The binder, an antibody Fv, covers a patch of short helices and loops on a helix-turn-helix protein from the Rhizobium/Agrobacterium group. The surface is largely polar and charged, with a few small hydrophobic side chains mixed in. All structures and outcomes here come from computer predictions, and none has been confirmed by experiment.

The target, possibly one domain of a longer protein: MLSFQTLQIITSPSGEEMVVLSKKEFDALAARVEEYDEDADDIAVYDARKAELENQGDAGLMPLEVSQAILKGDSRLRAIRKYRGLSQVDLATASRTAQGHISDIEKSRRSLTDATAERLAAAMDVPAGWLKG

The starting design: VH: EVQLQESGPSLVKPSQTLSLTCSVTGDSVTSNAWSWIRKFPGNKLEYMGYIDDSGGAEYHPSLKSRISITRDTSKNQYYLQLNSVTTEDTATYYCARDDGKYWGQGTSVTVSS VL: DIVLTQSPATLSVTPGDSVSLSCRASQSVEEALHWYQQKSHESPRLLIKYASDLMSGIPSRFSGSGSGTDFTLSINSVETEDFGMYFCQQGLFFPPTFGGGTKLEIK

Here is the predicted structure of the unmutated complex.
């Protein structure tokens, strides 16, 4: 279980919320993620997620709920889908994407292409940049 | 260990409803997505639709007006109902786990007067 | 719907020969192309997922390649149990669709 003492939420000009942590708290989060997950592959995934969030800047900011789910280990797709209250079949239907493929992307068995990201983002009514990180 | 078995009639008259049952052992109908696929004379395969782990279903657009896929979690079974059948629905019907790893043996259904 | 065209329709070979079966998609399915084998009076058997991922329990003489629209299933040194039908299936777009099949038969 992770807790934060200096968590700050910043609202972007578009009204979306961002999470700001002290460096000390971020380092503690990273250490706890490593403690729960002793696999080097999972550490690399965490670092890549952090880098992707930083590269998006303010214009692509995700809601706090989504960012927290990603940091806890959800794929971007699963976090955003759950944020929108969609089941996998709801998303499959809306995006005309096979349910098995959505499941494989969420489980990190397959990477998400730009073309598929555009379809899924459109179906969820979110910016494609939320999926393309 | 995972096994699927289709059951139902082998002969159905035109305009009637085709009803098939898939009995699942070694896995739970609530743990995966489960599909129906049929094979026409001439070896053409058609994916008919699936039911997912939450009980939601999605159907091939050409069948959407007359197909239903449902489940009974207490019996660990899922079902195909195809209304208003014609001779063009004559096929071997398979139930399968939607990841493609496990299939039933198939059941031959003939639609004929 | 995505049309998958398999060629050749029939392939006659002697055990020990190596063969390649083609599947072409009407539009890109990325890598989401799967291969099935179906022998007479049996249900389909999944051989390969996502173009090249060999399923557990499938002999290593089977391999797959391709992406986008062009895919190949290869069998190195065909054995007598390999004769039967081979189908490709795309799994990117709903509904998933199958090719018309290639019959692998003994010469």
């Amino acid at each position: 279980m992770l807790s934060f003492q200096t968590l700050q939420i910043i609202t972007s000009p578009s009204g979306e919320e961002m999470v700001v942590l002290s460096k000390k708290e971020f380092d503690a989060l990273a250490a706890r993620v490593e403690e729960y997950d002793e696999d080097a592959d999972d550490i690399a995934v965490y670092d890549a997620r952090k880098a992707e969030l930083e590269n998006q800047g303010d214009a692509g900011l995700m809601p706090l709920e989504v960012s927290q789910a990603i940091l806890k280990g959800d794929s971007r797709l699963r976090a955003i889908r759950k944020y929108r209250g969609l089941s996998q079949v709801d998303l499959a239907t809306a995006s005309r994407t096979a349910q098995g493929h959505i499941s494989d992307i969420e489980k990190s068995r397959r990477s998400l292409t730009d073309a598929t990201a555009e379809r899924l983002a459109a179906a969820m009514d979110v910016p494609a940049g939320w999926l393309k990180g | 260990e995972v096994q699927l078995q289709e059951s139902g009639p082998s002969l159905v008259k035109p305009s009637q409803t085709l009803s098939l049952t898939c009995s699942v052992t070694g896995d739970s109908v609530t743990s995966n997505a489960w599909s129906w696929i049929r094979k026409f004379p001439g070896n053409k395969l058609e994916y008919m639709g699936y039911i997912d782990d939450s009980g939601g279903a999605e159907y091939h657009p050409s069948l959407k007006s007359r197909i239903s896929i449902t489940r009974d979690t207490s019996k660990n079974q899922y079902y195909l109902q195809l209304n208003s059948v014609t001779t063009e629905d004559t096929a071997t019907y398979y139930c399968a786990r939607d990841d493609g790893k496990y299939w039933g043996q198939g059941t031959s259904v003939t639609v004929s007067s | 719907d995505i049309v998958l065209t398999q060629s050749p329709a029939t392939l006659s070979v002697t055990p020990g020969d190596s063969v390649s079966l083609s599947c072409r998609a009407s539009q890109s399915v990325e890598e989401a192309l799967h291969w099935y084998q179906q022998k007479s009076h049996e249900s389909p058997r999944l051989l390969i997922k996502y173009a090249s991922d060999l399923m557990s329990g499938i002999p290593s003489r089977f391999s797959g390649s391709g992406s986008g629209t062009d895919f190949t299933l290869s069998i190195n040194s065909v054995e007598t149990e390999d004769f039967g039908m081979y189908f490709c299936q795309q799994g990117l777009f709903f509904p998933p669709t199958f090719g018309g099949g290639t019959k692998l038969e003994i010469k």

Binder residues carry H: or L: for the heavy or light chain, and target residues have no prefix. Numbering is sequential along each chain and follows no antibody scheme.

At the start, CDR-H2 rests on the helical residues V89, T93 and Q99. The light chain spans H101 and D104, the loop residues R96, A98, R110 and T113, and the helix bearing T116 and R119. Each round is compared with the working design, the best so far.

## Round 1: H:E58R

H:E58, in CDR-H2, packs against T93. With arginine there, the design comes out behind in the prediction. The new side chain hydrogen-bonds to T93 and the backbones of A92 and T97, but those bonds may not repay the cost of pinning down a long, flexible cation.

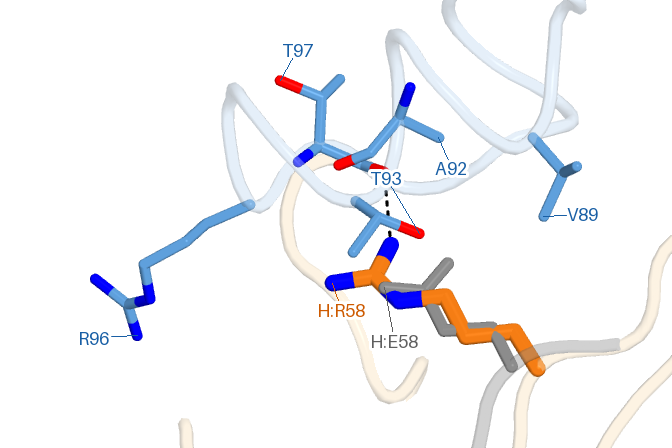
H:E58R near target A92, T93 and T97, with the old side chain gray, the new one orange and target residues blue. Only one of the repeated predictions is pictured each time, with dashes for its possible hydrogen bonds; the discussion ignores those that don't recur across predictions.

## Round 2: H:A33H + L:Y50E + L:F94Q

H:A33, in CDR-H1, grazes Q99. L:Y50, in CDR-L2, hydrogen-bonds to H101 and D104 and packs against both and R110. L:F94, in CDR-L3, makes a backbone hydrogen bond with R96.

The variant is expected to be a much weaker binder. The histidine bonds to Q99, and the glutamine keeps the backbone link. The glutamate pairs with R110 but sits close to the negative D104. Repulsion and the missing ring are plausible causes, though the three effects cannot be separated.

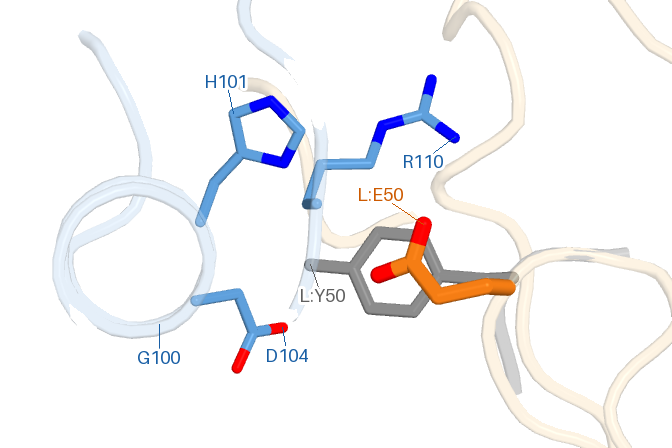
L:Y50E beside target H101, D104 and R110.

## Round 3: H:S31D

H:S31, in CDR-H1, has no lasting contact with the target. Aspartate comes out ahead in the prediction, and H:S31D joins the working design. It makes no steady contact either, but nearby H:A33 now packs against Q99. The loop may settle differently, though the contacts offer no firm explanation.

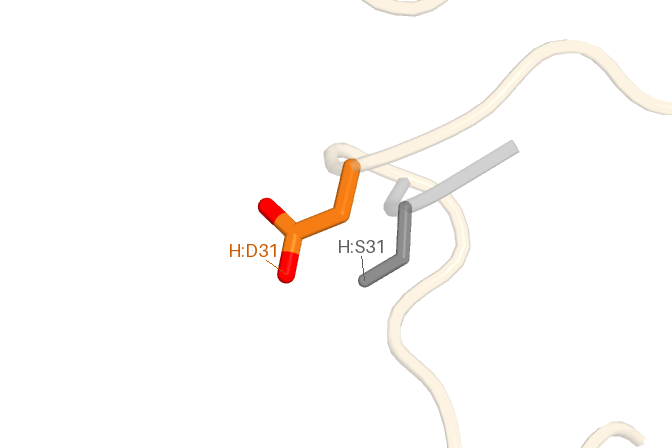
H:S31D, with no target residue close enough to draw.

## Round 4: H:Y50G + H:D52E + L:Y50N

In CDR-H2, H:Y50 lies against V89 and Q99, while H:D52 packs on V89 and bonds to its backbone. L:Y50 holds H101, D104 and R110.

Together the substitutions fall far behind in the prediction. The glutamate reaches Q88 and Q99 as well as V89, but the glycine only brushes Q99, and the asparagine retains just R110. The L:D53 salt bridge to R110 also goes. Removing two aromatic rings probably costs more than the glutamate can add.

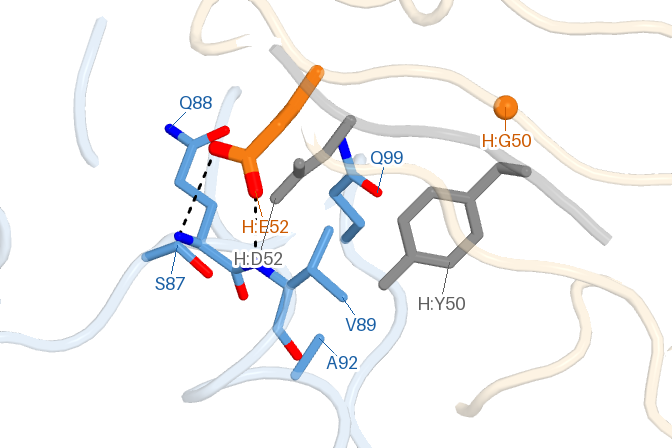
H:D52E and H:Y50G near target Q88, V89 and Q99.

## Round 5: L:F93M

L:F93, in CDR-L3, packs against R119. Methionine comes out about level in the prediction and is not kept. It preserves that contact and adds R96, suggesting that a flexible hydrophobic chain can lie along an arginine about as well as a ring can.

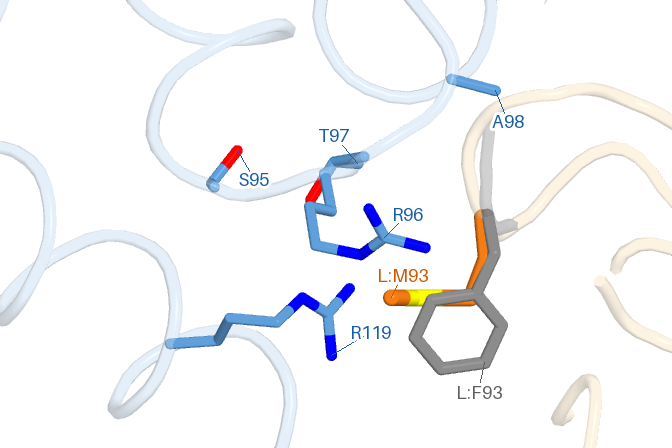
L:F93M near target R96 and R119.

## Round 6: H:D53A + L:Y50F + L:F94L

H:D53, in CDR-H2, makes no steady contact. L:Y50 bonds to H101 and D104, and L:F94 to the backbone of R96.

This combination is expected to be a far weaker binder. The prediction finds no reliable placement on the target, so new contacts cannot be read. Phenylalanine lacks the hydroxyl that lets tyrosine's side chain hydrogen-bond, which makes it a suspect, but either other substitution could contribute.

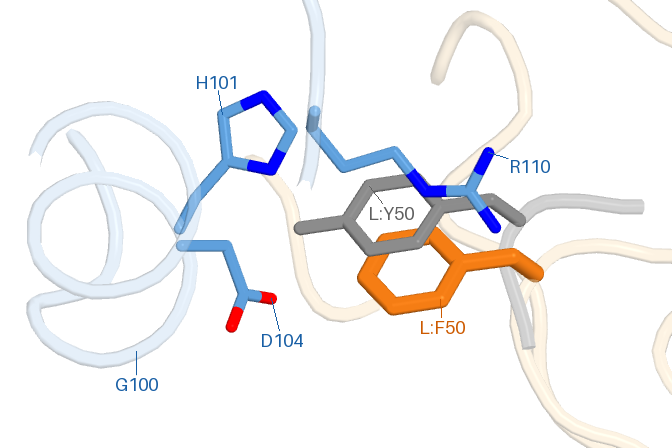
L:Y50F with target H101, D104 and R110.

## Round 7: H:G56I + H:A57I + H:E58M

Along CDR-H2, H:G56 and H:A57 skim V89, and H:E58 rests on T93. The hydrophobic trio comes out well behind in the prediction.

H:I56 packs on V89, H:I57 still only skims it, and H:M58 covers V89, A92 and T93. Meanwhile, H:D52 loses its bond to the V89 backbone. Bulky, branched residues may distort the loop, especially where one replaces glycine.

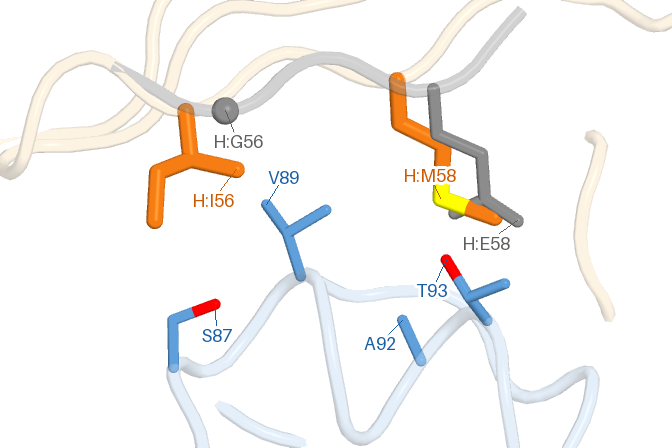
H:E58M and H:G56I near target V89, A92 and T93.

## Round 8: H:Y50M

H:Y50 packs against V89 and Q99. With methionine in its place, the design is expected to be a weaker binder. The same two contacts remain and H:E58 gains a bond to T93, while H:A33 slips off Q99. A broad, rigid ring probably fills this space better than a thin chain.

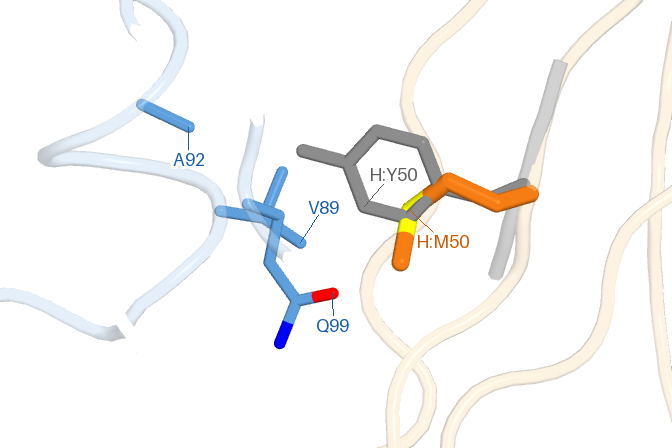
H:Y50M beside target V89 and Q99.

## Round 9: L:L92F

L:L92, in CDR-L3, packs on H101 and shares a backbone hydrogen bond with A98. Phenylalanine puts the design far behind in the prediction. Both interactions disappear, along with packing at T93, Q99 and T113. The ring seems too large for the site and may push the whole binder out of position.

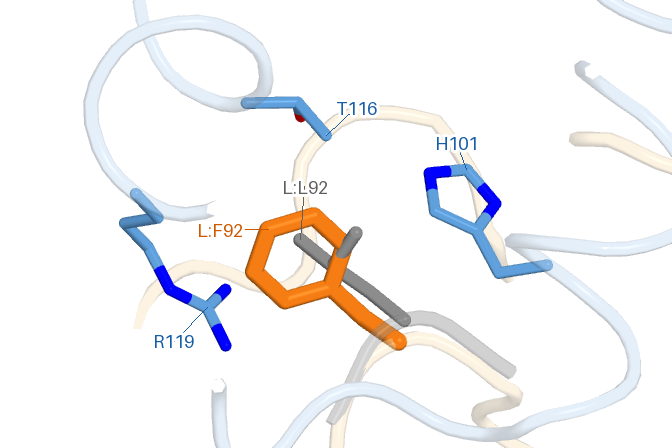
L:L92F near target H101, T116 and R119.

## Round 10: L:G91S

L:G91, also in CDR-L3, lightly touches A98 and H101. The serine variant is expected to be a much weaker binder. It only grazes A98, and H:A33 loses its packing on Q99. These changes hardly explain so large a drop, but the loop may need glycine's backbone freedom or tiny size.

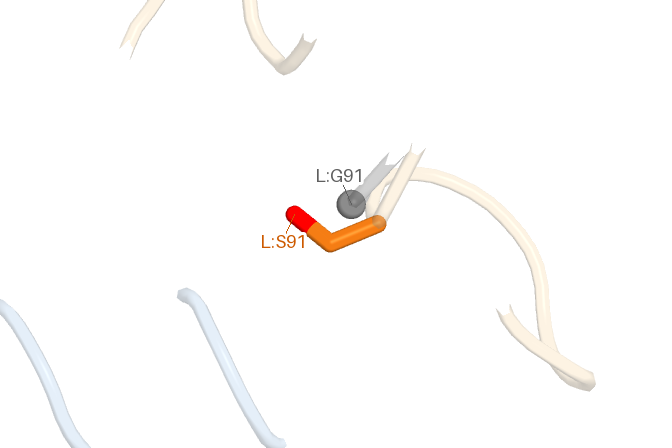
L:G91S, with the old binder laid onto the new pose and no target residue near enough to draw.

## Round 11: H:S54Y

H:S54, in CDR-H2, brushes S87 and V89. With tyrosine, the design lands far behind in the prediction. The ring makes only glancing contact with S87, and H:A33 again comes off Q99. It may be awkward to accommodate at this polar edge, though the contacts say little about why.

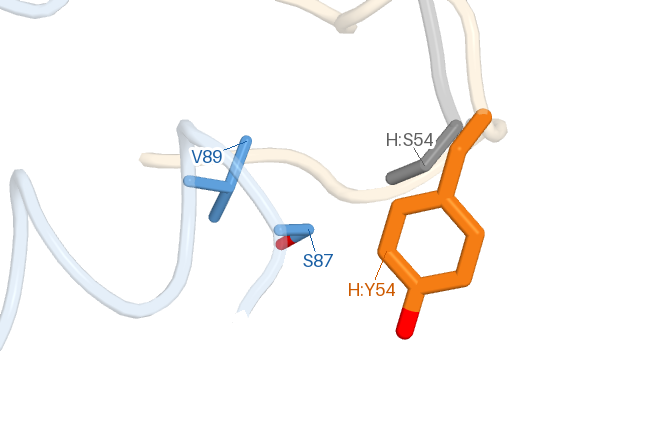
H:S54Y near target S87 and V89.

## Round 12: H:D52Y

H:D52 packs on V89 and bonds to its backbone. Tyrosine here is expected to give a weaker binder. It bonds to Q88 and packs against Q88, V89 and Q99, but the backbone bond goes, as does a salt bridge from L:K49 to D104. The added contact brings no benefit, perhaps because this position suits a compact side chain.

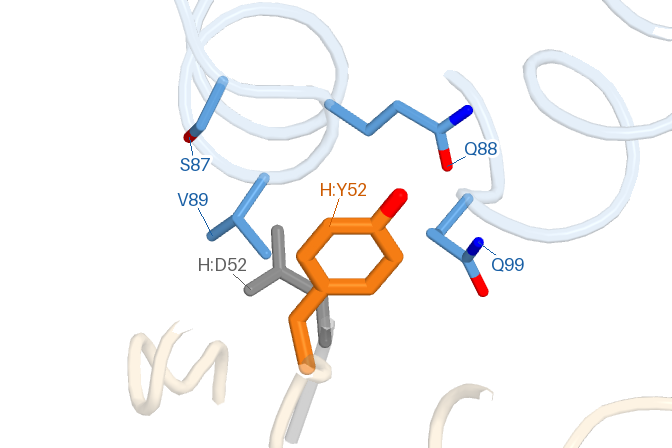
H:D52Y among target Q88, V89 and Q99.

## Round 13: H:D52N

The same aspartate, with its hold on V89, becomes its neutral amide counterpart. The design comes out ahead in the prediction, and H:D52N is carried forward.

Asparagine only brushes Q88 and V89. As with tyrosine, H:E58 gains a bond to T93, while the H:A33 packing and L:K49 salt bridge vanish, so those shifts cannot explain the gain. Asparagine may spare the cost of partly burying a charge without adding bulk.

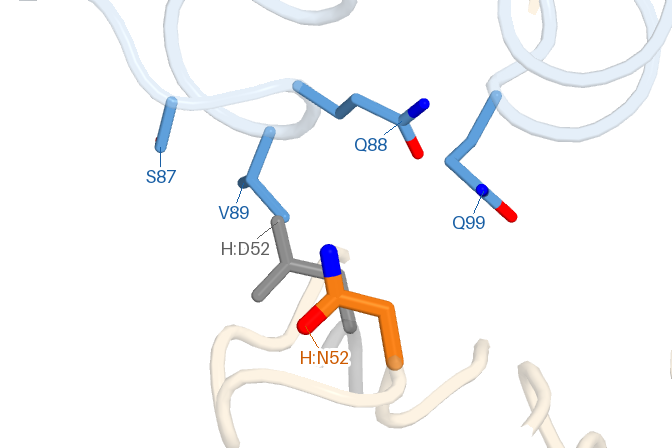
H:D52N near target Q88 and V89.

## Round 14: H:S54E + H:K101V + L:P96T

Neither H:S54 nor H:K101, in CDR-H3, has a steady contact at this stage. L:P96, in CDR-L3, grazes A98.

The variant is expected to be a stronger binder, and all three substitutions enter the working design. The glutamate lightly touches R81, S87 and Q88, while the valine and threonine make no lasting contact. Attraction to R81 or altered loop shapes could help, but no one substitution can be credited.

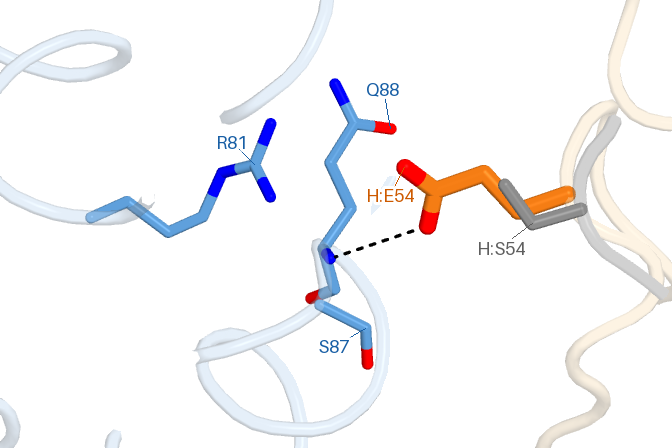
H:S54E near target R81, S87 and Q88.

## Round 15: L:D53T

L:D53, in CDR-L2, forms a salt bridge with R110. Threonine leaves the prediction essentially unchanged, and aspartate stays. The threonine hydrogen-bonds to R110 instead, suggesting that a neutral polar partner is enough here.

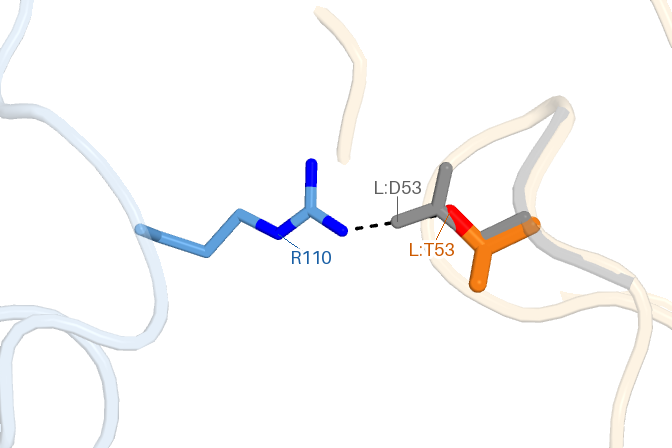
L:D53T beside target R110.

## What this target wants

The best design carries H:S31D + H:D52N + H:S54E + H:K101V + L:P96T. It has a confidently modelled interface and is expected to be a much stronger binder than the start.

Its sequence: VH: EVQLQESGPSLVKPSQTLSLTCSVTGDSVTDNAWSWIRKFPGNKLEYMGYINDEGGAEYHPSLKSRISITRDTSKNQYYLQLNSVTTEDTATYYCARDDGVYWGQGTSVTVSS VL: DIVLTQSPATLSVTPGDSVSLSCRASQSVEEALHWYQQKSHESPRLLIKYASDLMSGIPSRFSGSGSGTDFTLSINSVETEDFGMYFCQQGLFFPTTFGGGTKLEIK

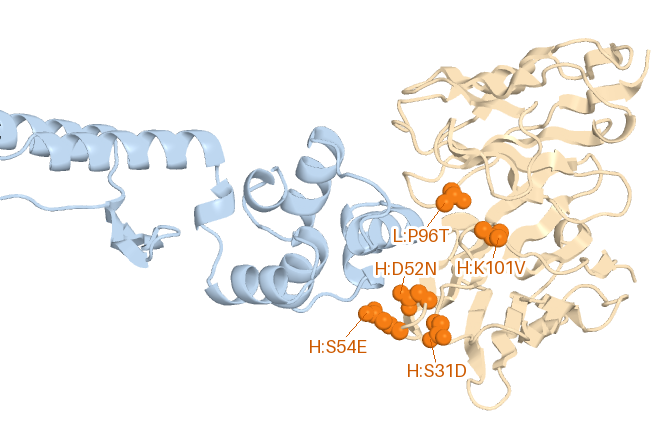
The whole final complex, with the target pale blue, the binder pale orange and the side chains that differ from the start as orange spheres.

The predictions favor keeping the central contacts and adjusting their surroundings. H:Y50 supplies a ring against V89 and Q99, and H:E58 a polar partner for T93. L:Y50 offers a ring and hydroxyl at H101, D104 and R110, although it was only ever replaced alongside other residues. L:E30 bonds to T113 and T116 and was never varied.

CDR-L3 holds the target's loop through backbone bonds from L:L92 to A98 and L:F94 to R96, and does best with L:G91 and L:L92 intact. There is more latitude at the arginines, where phenylalanine or methionine at L:93 suits R119, and aspartate or threonine at L:53 suits R110.

Around the edges, the predictions favor aspartate at H:31, a small neutral amide at H:52 and, as part of a combination, glutamate at H:54. They disfavor aromatic bulk at H:52, H:54 and L:92, arginine at H:58, a hydrophobic run across H:56 to H:58, and possibly negative charge beside D104. Extra contacts alone are a poor guide to predicted binding on this surface.